# Substitutions in a nanobody designed against a ferredoxin-type protein

The target was a 2Fe-2S ferredoxin-type domain-containing protein from Parachlamydiaceae.

Target sequence: MPSLISLRNKKIYHIKQGLELLKAYQLNCSLPFRFGCTKGLCAVCAIKVVKGMENLSKKTQEETATLTTKRLDANYRLACQCAIFGEVVID

Starting nanobody, numbered sequentially along the chain: QVQLVESGGGLVQAGGSLRLSCAVSGRTISDYYYGWFRQAPGKEREFVAGIIWSIGVTYVADSAKGRFTISRDNAKNSVYLQMDSLKPEDTALYYCAAGDYRRIHDIDSADEFDYWGQGTQVTVSS

A model of the two together, with the target as the first chain:
Amino acid sequence: MPSLISLRNKKIYHIKQGLELLKAYQLNCSLPFRFGCTKGLCAVCAIKVVKGMENLSKKTQEETATLTTKRLDANYRLACQCAIFGEVVID
Amino acid sequence: QVQLVESGGGLVQAGGSLRLSCAVSGRTISDYYYGWFRQAPGKEREFVAGIIWSIGVTYVADSAKGRFTISRDNAKNSVYLQMDSLKPEDTALYYCAAGDYRRIHDIDSADEFDYWGQGTQVTVSS
């Protein structure tokens, strides 16, 4: 079972493989995310990935555009555009 | 199922260093999250540091940040706590603990750890 490891709040969350992080948050609101538009158009849900970027779904075109516009480097993802498939560490 | 044996405790002067060792034996050692806790007389058991064996990710409590380092050695099946710049406030009985990584949620809560060592005393003189 994939794990989301939050360095900042010192918690480990176990999430069903392939589940979208937005849906995971809707099932467990204690997950360390904030959501705004949920369409990849804002950066409210931006998360910094320390390890396991390969275990997240590929960046969407909209996500890539928003990350560039907001000047967030390659270590960032928009949680609303992610599904999880393995271990991921965020900060 | 793991068993934990701490060693390396002792008396040390303030500003000194000490390395604690936790020898881990049993089955599926890589399935566990390991932590060091400490307990001073009259106080609650306090999280010091933790390590996820499988991926090497570490946490250090704010009171120990910058002074203590947790590590593990795959060949020796051991977890280490390197303690530098020791203060009298670090005086306590130090415990190694293990919890099932698949079930643990709060990395700093003693209630999440199923297996405990006997403890090793660390005393820091002023």
């Amino acid at each position: 079972m994939p794990s989301l490891i939050s360095l900042r709040n010192k918690k480990i969350y176990h999430i069903k493989q392939g589940l979208e992080l937005l849906k995971a948050y809707q099932l467990n609101c204690s997950l360390p995310f904030r959501f705004g538009c949920t369409k990849g158009l804002c950066a409210v849900c931006a998360i910094k990935v320390v390890k396991g970027m390969e275990n997240l779904s590929k960046k969407t075109q909209e996500e890539t555009a928003t990350l560039t516009t907001k000047r967030l480097d390659a270590n960032y993802r928009l949680a609303c555009q992610c599904a999880i498939f393995g271990e991921v560490v965020i900060d | 199922q793991v068993q934990l044996v701490e060693s390396g405790g002792g008396l040390v002067q303030a500003g000194g260093s000490l390395r604690l060792s936790c020898a881990v034996s049993g089955r599926t050692i890589s399935d566990y999250y390991y932590g060091w806790f400490r307990q001073a007389p009259g106080k609650e058991r306090e999280f010091v540091a933790g390590i996820i064996w499988s991926i090497g990710v570490t946490y250090v409590a704010d009171s120990a940040k910058g002074r203590f380092t947790i590590s593990r050695d795959n060949a020796k099946n051991s977890v280490y706590l390197q303690m530098d710049s020791l203060k009298p406030e670090d005086t306590a009985l130090y415990y190694c603990a293990a919890g099932d990584y698949r079930r643990i949620h709060d990395i700093d809560s003693a209630d999440e750890f199923d297996y405990w060592g006997q403890g090793t005393q660390v005393t820091v003189s002023s």

All structures and binding effects described here were computed rather than measured.

## 1. I104L and I107L

Both substitutions lay in the binder's CDR3 loop. Ile104 formed a backbone hydrogen bond to target His14, while Ile107 paired with the backbone of target Lys10 and touched Lys10 and Ile12. With both leucines, predicted affinity held steady, so the starting design remained the parent. These contacts survived and Leu104 reached target Ile12, although binder Tyr59 and His105 lost some interactions. Similar size and hydrophobicity probably made the exchange tolerable.

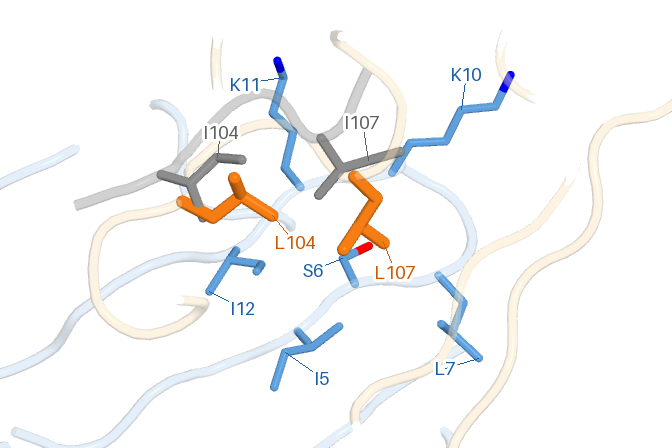
I107L and I104L near target Ile5, Lys10 and Ile12, with old side chains gray, new ones orange and target residues blue. Each close-up shows one of several predicted models, with close polar atoms joined by dashes; the discussion ignores those that don't recur across predictions.

## 2. Y101F and D106S

In CDR3, Tyr101 lay against target Ile12 and Glu87, hydrogen-bonding to the latter, and Asp106 formed a salt bridge with target Lys11. With Y101F and D106S, the binder was predicted to rank alongside the parent, which was kept. Phe101 contacted target Ser3, Ile5 and Ile12, Ser106 only grazed the surface, and binder His105 lost contacts. New nonpolar packing may have offset the missing polar bonds.

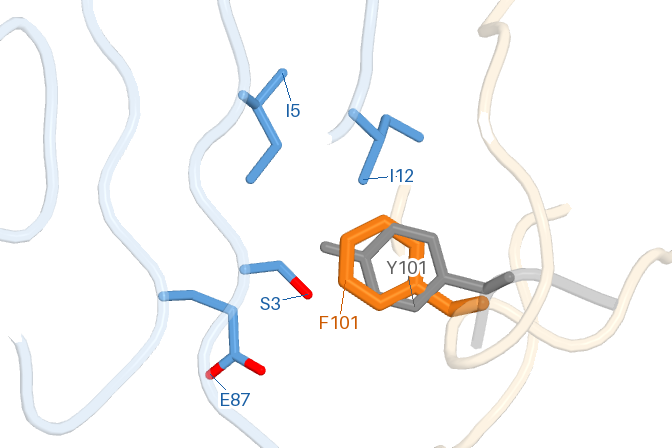
Y101F beside target Ser3, Ile5, Ile12 and Glu87.

## 3. Y101I and D106E

Isoleucine replaced the binder's ring beside target Ile12 and Glu87, and glutamate lengthened the acid paired with target Lys11. Modelled engagement was reduced, and the parent stayed. No reliable pose emerged. Since the charge at 106 was conserved, loss of the broad aromatic surface at 101 was a plausible, though unisolated, cause.

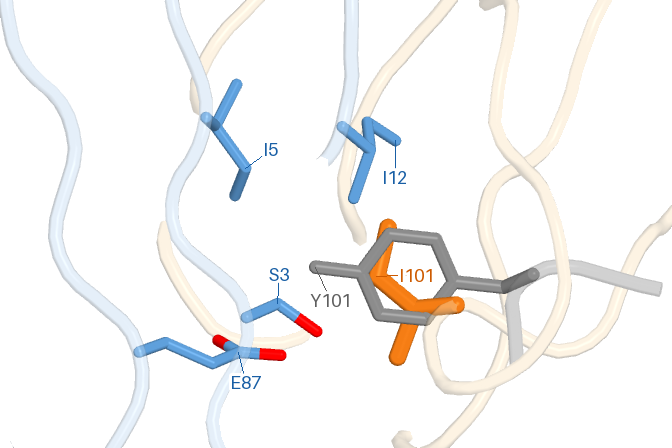
Y101I with target Ser3, Ile5, Ile12 and Glu87.

## 4. Y101F, D106Y and I107L

This design altered binder Tyr101, bonded to target Glu87; Asp106, paired with target Lys11; and Ile107, against target Lys10 and Ile12. Predicted binding improved, and the variant became the parent. Phe101 packed against target Ser3, Ile5, Ile12 and Glu87, Tyr106 lay along target Lys11, and Leu107 kept its predecessor's contacts. Binder Ile104 gained target Ile12, while Tyr59 and His105 shed some interactions. Better hydrophobic packing may have been responsible, but no single substitution could be credited.

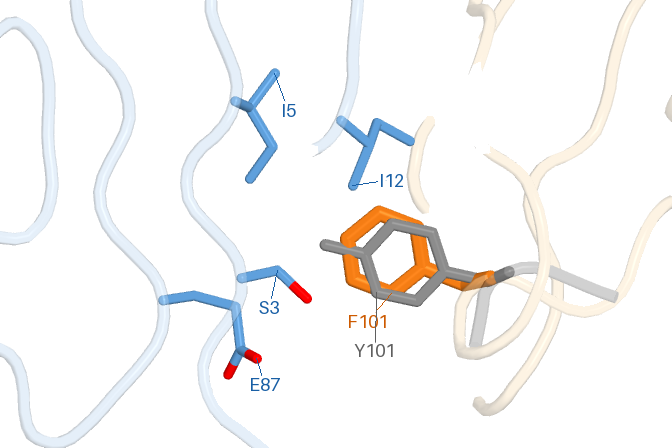
Y101F among target Ser3, Ile5, Ile12 and Glu87.

## 5. Y59L and L107F

In the parent, Tyr59 of CDR2 touched and hydrogen-bonded to target Lys10, and Leu107 met target Lys10 and Ile12. For a binder carrying Y59L and L107F, affinity was expected to fall sharply, and neither was kept. The complex could not be modelled with confidence. Removing one ring and adding another may have spoiled the fit around target Lys10.

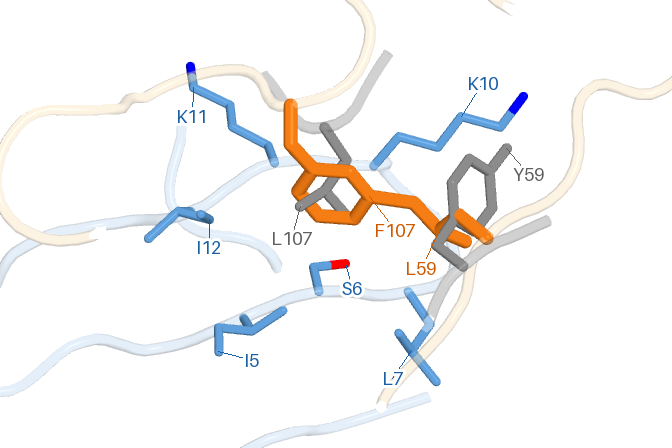
L107F and Y59L near target Ile5, Leu7, Lys10 and Ile12.

## 6. R102F and Y106F

CDR3 residue Arg102 made a backbone hydrogen bond to target His14, and Tyr106 rested on target Lys11. With phenylalanine at both positions, the design ranked level with the parent in the predictions and was not adopted. Phe102 only brushed target His14, while Phe106 preserved the lysine contact. Neither the arginine's charge nor the tyrosine's hydroxyl appeared essential.

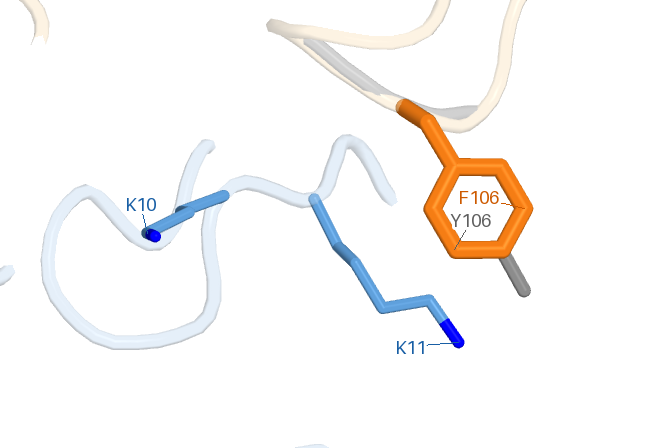
Y106F beside target Lys10 and Lys11.

## 7. I104L and H105I

Binder Ile104 touched target Ile12 and made a backbone bond to His14, while binder His105 paired backbone to backbone with target Ile12. The computed effect of the two substitutions was weaker engagement, so the parent stood. Both positions kept their contacts, and only the packing of binder Phe101 on target Glu87 disappeared, which explained little. Because I104L had been tolerated in design 1, H105I was the likelier cause.

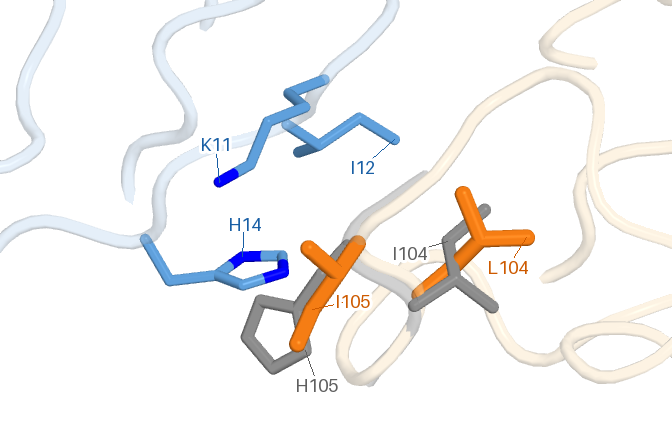
H105I and I104L near target Lys11, Ile12 and His14.

## 8. F101S and D108S

Binder Phe101 covered target Ser3, Ile5, Ile12 and Glu87, and Asp108, also in CDR3, lay against target Lys10 in a salt bridge. For the double serine variant, predicted binding deteriorated greatly, and it was discarded. Its placement was uncertain, but a small, neutral serine could probably replace neither the ring's packing nor the acid's charge.

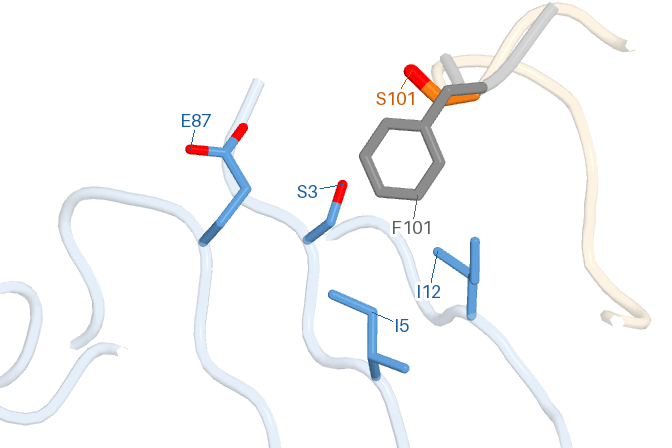
F101S with target Ser3, Ile5, Ile12 and Glu87.

## 9. Y106S and A110E

Binder Tyr106 leaned on target Lys11, whereas Ala110 in CDR3 had no stable target contact. With both substitutions, affinity was predicted to rise, and this design became the parent. Ser106 only skimmed target Lys10, Lys11 and Ile12, Glu110 found no steady partner, and binder Phe101 lost target Glu87. The contacts did not explain the gain, although added negative charge might have attracted the target's lysines from a distance.

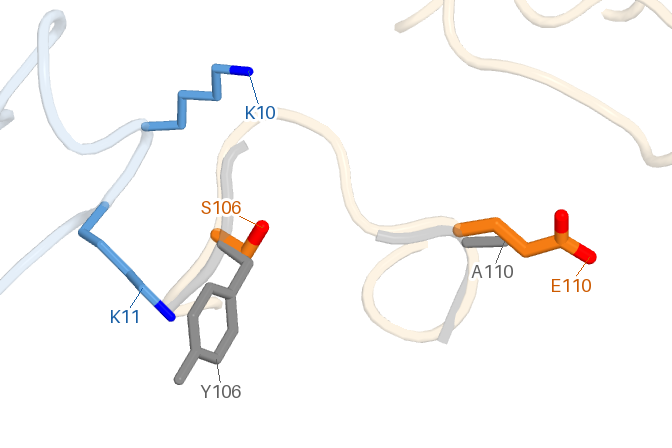
Y106S and A110E with target Lys10 and Lys11.

## 10. I52W and I55V

In CDR2, Ile52 packed against target Ile5, while Ile55 touched target Glu87 and made a backbone hydrogen bond to target Lys51. With I52W and I55V, the binder was predicted to rank far below the parent and was dropped. No dependable pose was found. Tryptophan may have been too bulky beside target Ile5, though the shorter valine could also have contributed.

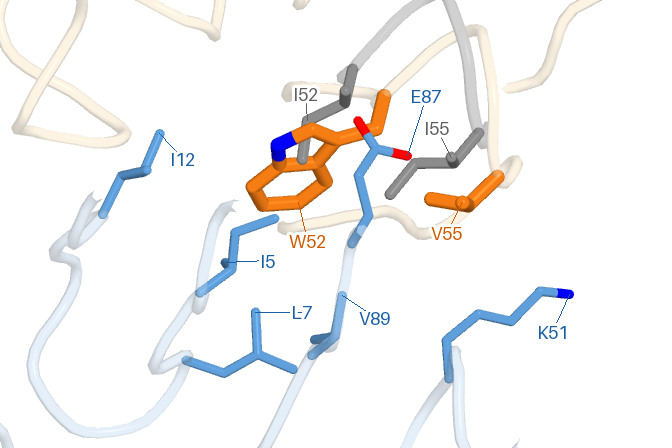
I55V and I52W near target Ile5, Lys51, Glu87 and Val89.

## 11. I55E, R103K and D108N

Binder Ile55 adjoined target Glu87, Arg103 in CDR3 grazed target His14, and Asp108 formed the salt bridge to target Lys10. Modelled engagement was greatly reduced, leaving the parent in place. Glu55 kept the backbone bond to target Lys51 but brought a negative charge close to Glu87. Lys103 remained peripheral, and Asn108 touched target Lys10 without a salt bridge. Repulsion and lost attraction probably acted together.

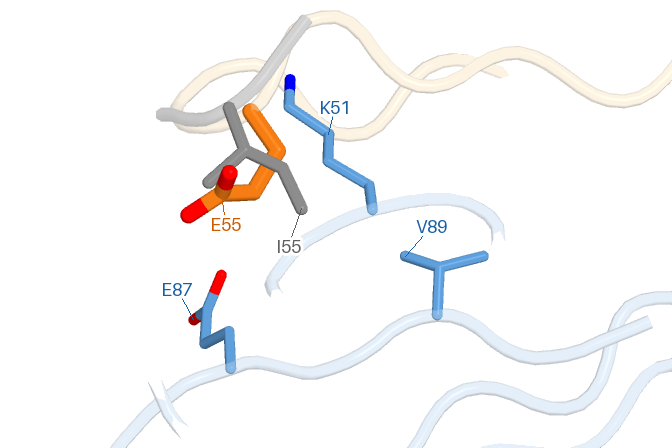
I55E beside target Lys51, Glu87 and Val89.

## 12. S106W and D108G

Binder Ser106 made only glancing contacts, whereas Asp108 was paired with target Lys10. For this variant, computed binding deteriorated markedly, and it was set aside. Trp106 packed against target Lys11, but Gly108 had no lasting contact. The added ring apparently could not compensate for losing both charge and packing at 108, and glycine may also have loosened the loop.

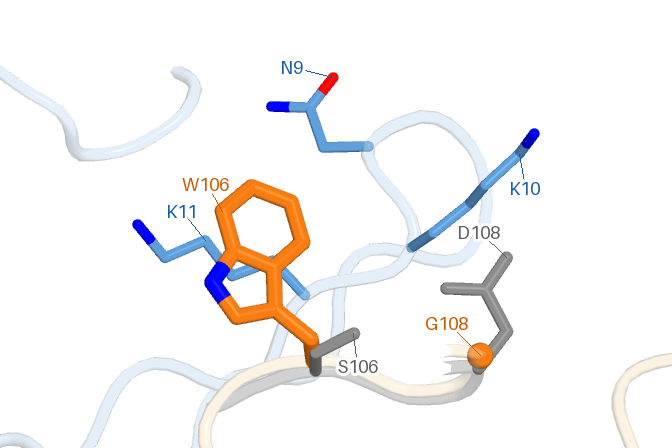
S106W and D108G near target Asn9, Lys10 and Lys11.

## 13. R103G and D108Y

Binder Arg103 scarcely reached target His14, while Asp108 held target Lys10. With glycine and tyrosine in their places, affinity was expected to fall steeply, and the parent was retained. The binding geometry was unresolved. Tyrosine could not supply the salt bridge, and glycine may have made CDR3 more flexible.

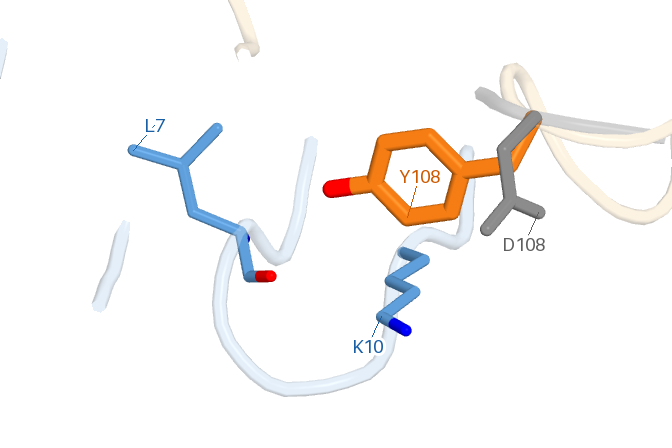
D108Y near target Leu7 and Lys10, with the variant laid onto the parent's pose.

## 14. I104F, L107F and D108Y

Binder Ile104 touched target Ile12, Leu107 contacted target Ile5, Lys10 and Ile12, and Asp108 paired with target Lys10. With three aromatic replacements, the design ranked far below the parent in predicted binding and was not kept. It had no trustworthy pose. Crowding may have compounded the loss of charge, consistent with design 5, which also carried Phe107.

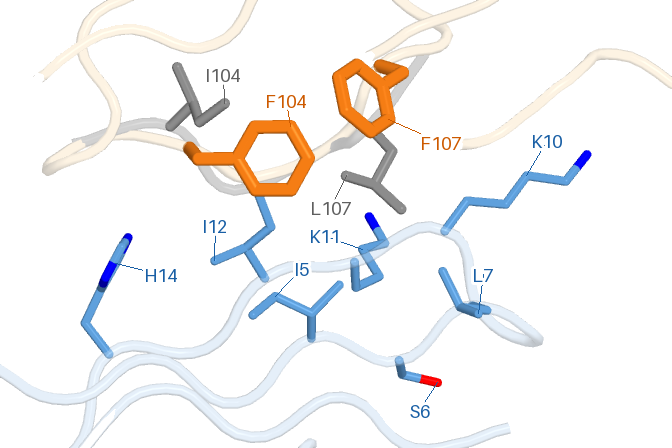
L107F and I104F near target Ile5, Lys10, Ile12 and His14, with the variant superimposed on the parent's pose.

## 15. V57I, H105W and D108Q

Val57 in CDR2 rested on target Lys51 and Val89, binder His105 paired with the backbone of target Ile12, and Asp108 bridged to target Lys10. The predicted effect was much weaker engagement, so the parent stayed. New contacts could not be assigned reliably. Neutralizing position 108 was a likely contributor, but its effect could not be separated from the added bulk at 57 and 105.

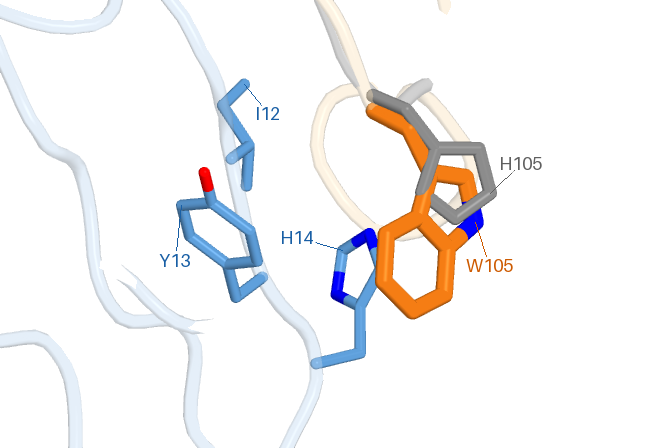
H105W beside target Ile12, Tyr13 and His14.

## 16. V57F and I104H

Binder Val57 contacted target Lys51 and Val89, and Ile104 contacted target Ile12 and His14. For this variant, modelled binding deteriorated severely, and neither substitution was carried forward. No clear bound arrangement emerged. Phenylalanine may have overfilled the valine's space, and the more polar histidine may have suited target Ile12 poorly.

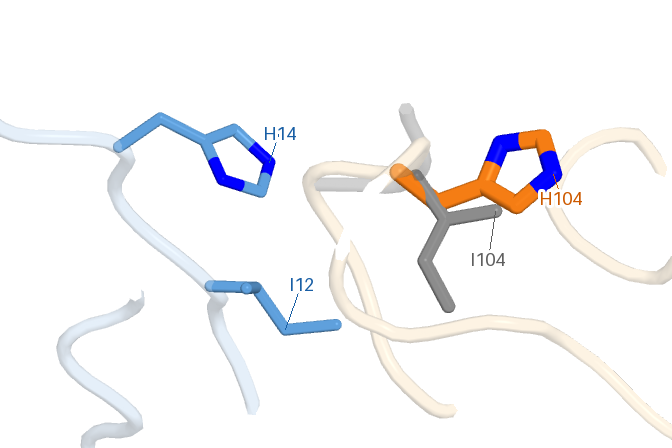
I104H with target Ile12 and His14.

## 17. S106A and D108N

Binder Ser106 lightly touched target Lys10, Lys11 and Ile12, and Asp108 formed its salt bridge with target Lys10. For a binder carrying S106A and D108N, affinity was predicted to fall, and the parent was kept. Ala106 was as marginal as serine, while Asn108 retained the packing but lost the salt bridge. Because asparagine closely matches aspartate in size, this was the clearest indication that the charge itself mattered.

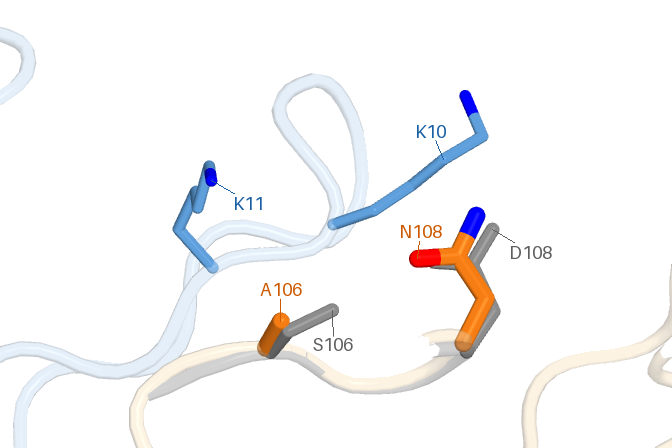
S106A and D108N beside target Lys10 and Lys11.

## 18. S54K and G56D

Neither Ser54 nor Gly56 in CDR2 contacted the target consistently. With S54K and G56D, the binder was predicted to rank above the parent and replaced it. Lys54 made no stable contact, and Asp56 just reached target Lys51, so direct contacts did not account for the gain. Electrostatic complementarity with target Lys51 and Glu87 was one possibility.

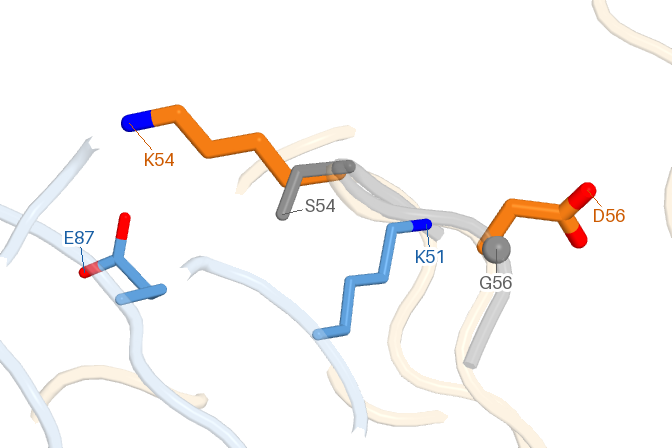
G56D and S54K with target Lys51 and Glu87.

## Final design and target preferences

Design 18 was the best overall, with a confidently modelled interface and far better predicted binding than the start. It carried S54K, G56D, Y101F, D106S, I107L and A110E.

Final sequence: QVQLVESGGGLVQAGGSLRLSCAVSGRTISDYYYGWFRQAPGKEREFVAGIIWKIDVTYVADSAKGRFTISRDNAKNSVYLQMDSLKPEDTALYYCAAGDFRRIHSLDSEDEFDYWGQGTQVTVSS

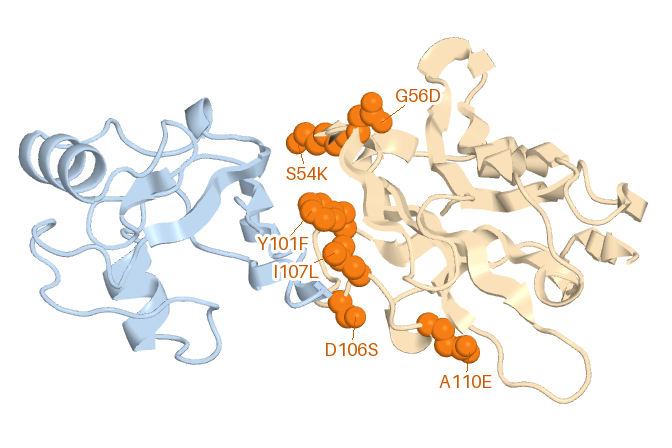
The final complex, with the target pale blue, the binder pale orange and side chains that differ from the start as orange spheres.

The predictions favored a CDR3 that formed backbone hydrogen bonds to target Lys10, Ile12 and His14 through binder positions 107, 105 and 104. Around these bonds, they favored an aromatic ring at 101 over target Ser3, Ile5 and Ile12, isoleucine or leucine at 104 and 107, and the original histidine at 105. The most consistent preference was for binder Asp108 opposite target Lys10: every design that replaced it fared worse, although each also carried other substitutions.

In CDR2, the predictions favored keeping aliphatic side chains, with Ile52 against target Ile5, Ile55 against target Glu87 and Val57 against target Lys51 and Val89, together with Tyr59 against target Lys10. Binder position 106 accepted both small and aromatic residues, and charged residues at the peripheral positions 54, 56 and 110 accompanied gains. The changes to avoid, all inferred from combined substitutions, were removal of the charge at 108, loss of the ring at 59 or 101, an acid at 55 beside target Glu87, and bulky rings at 52, 57, 104 or 107.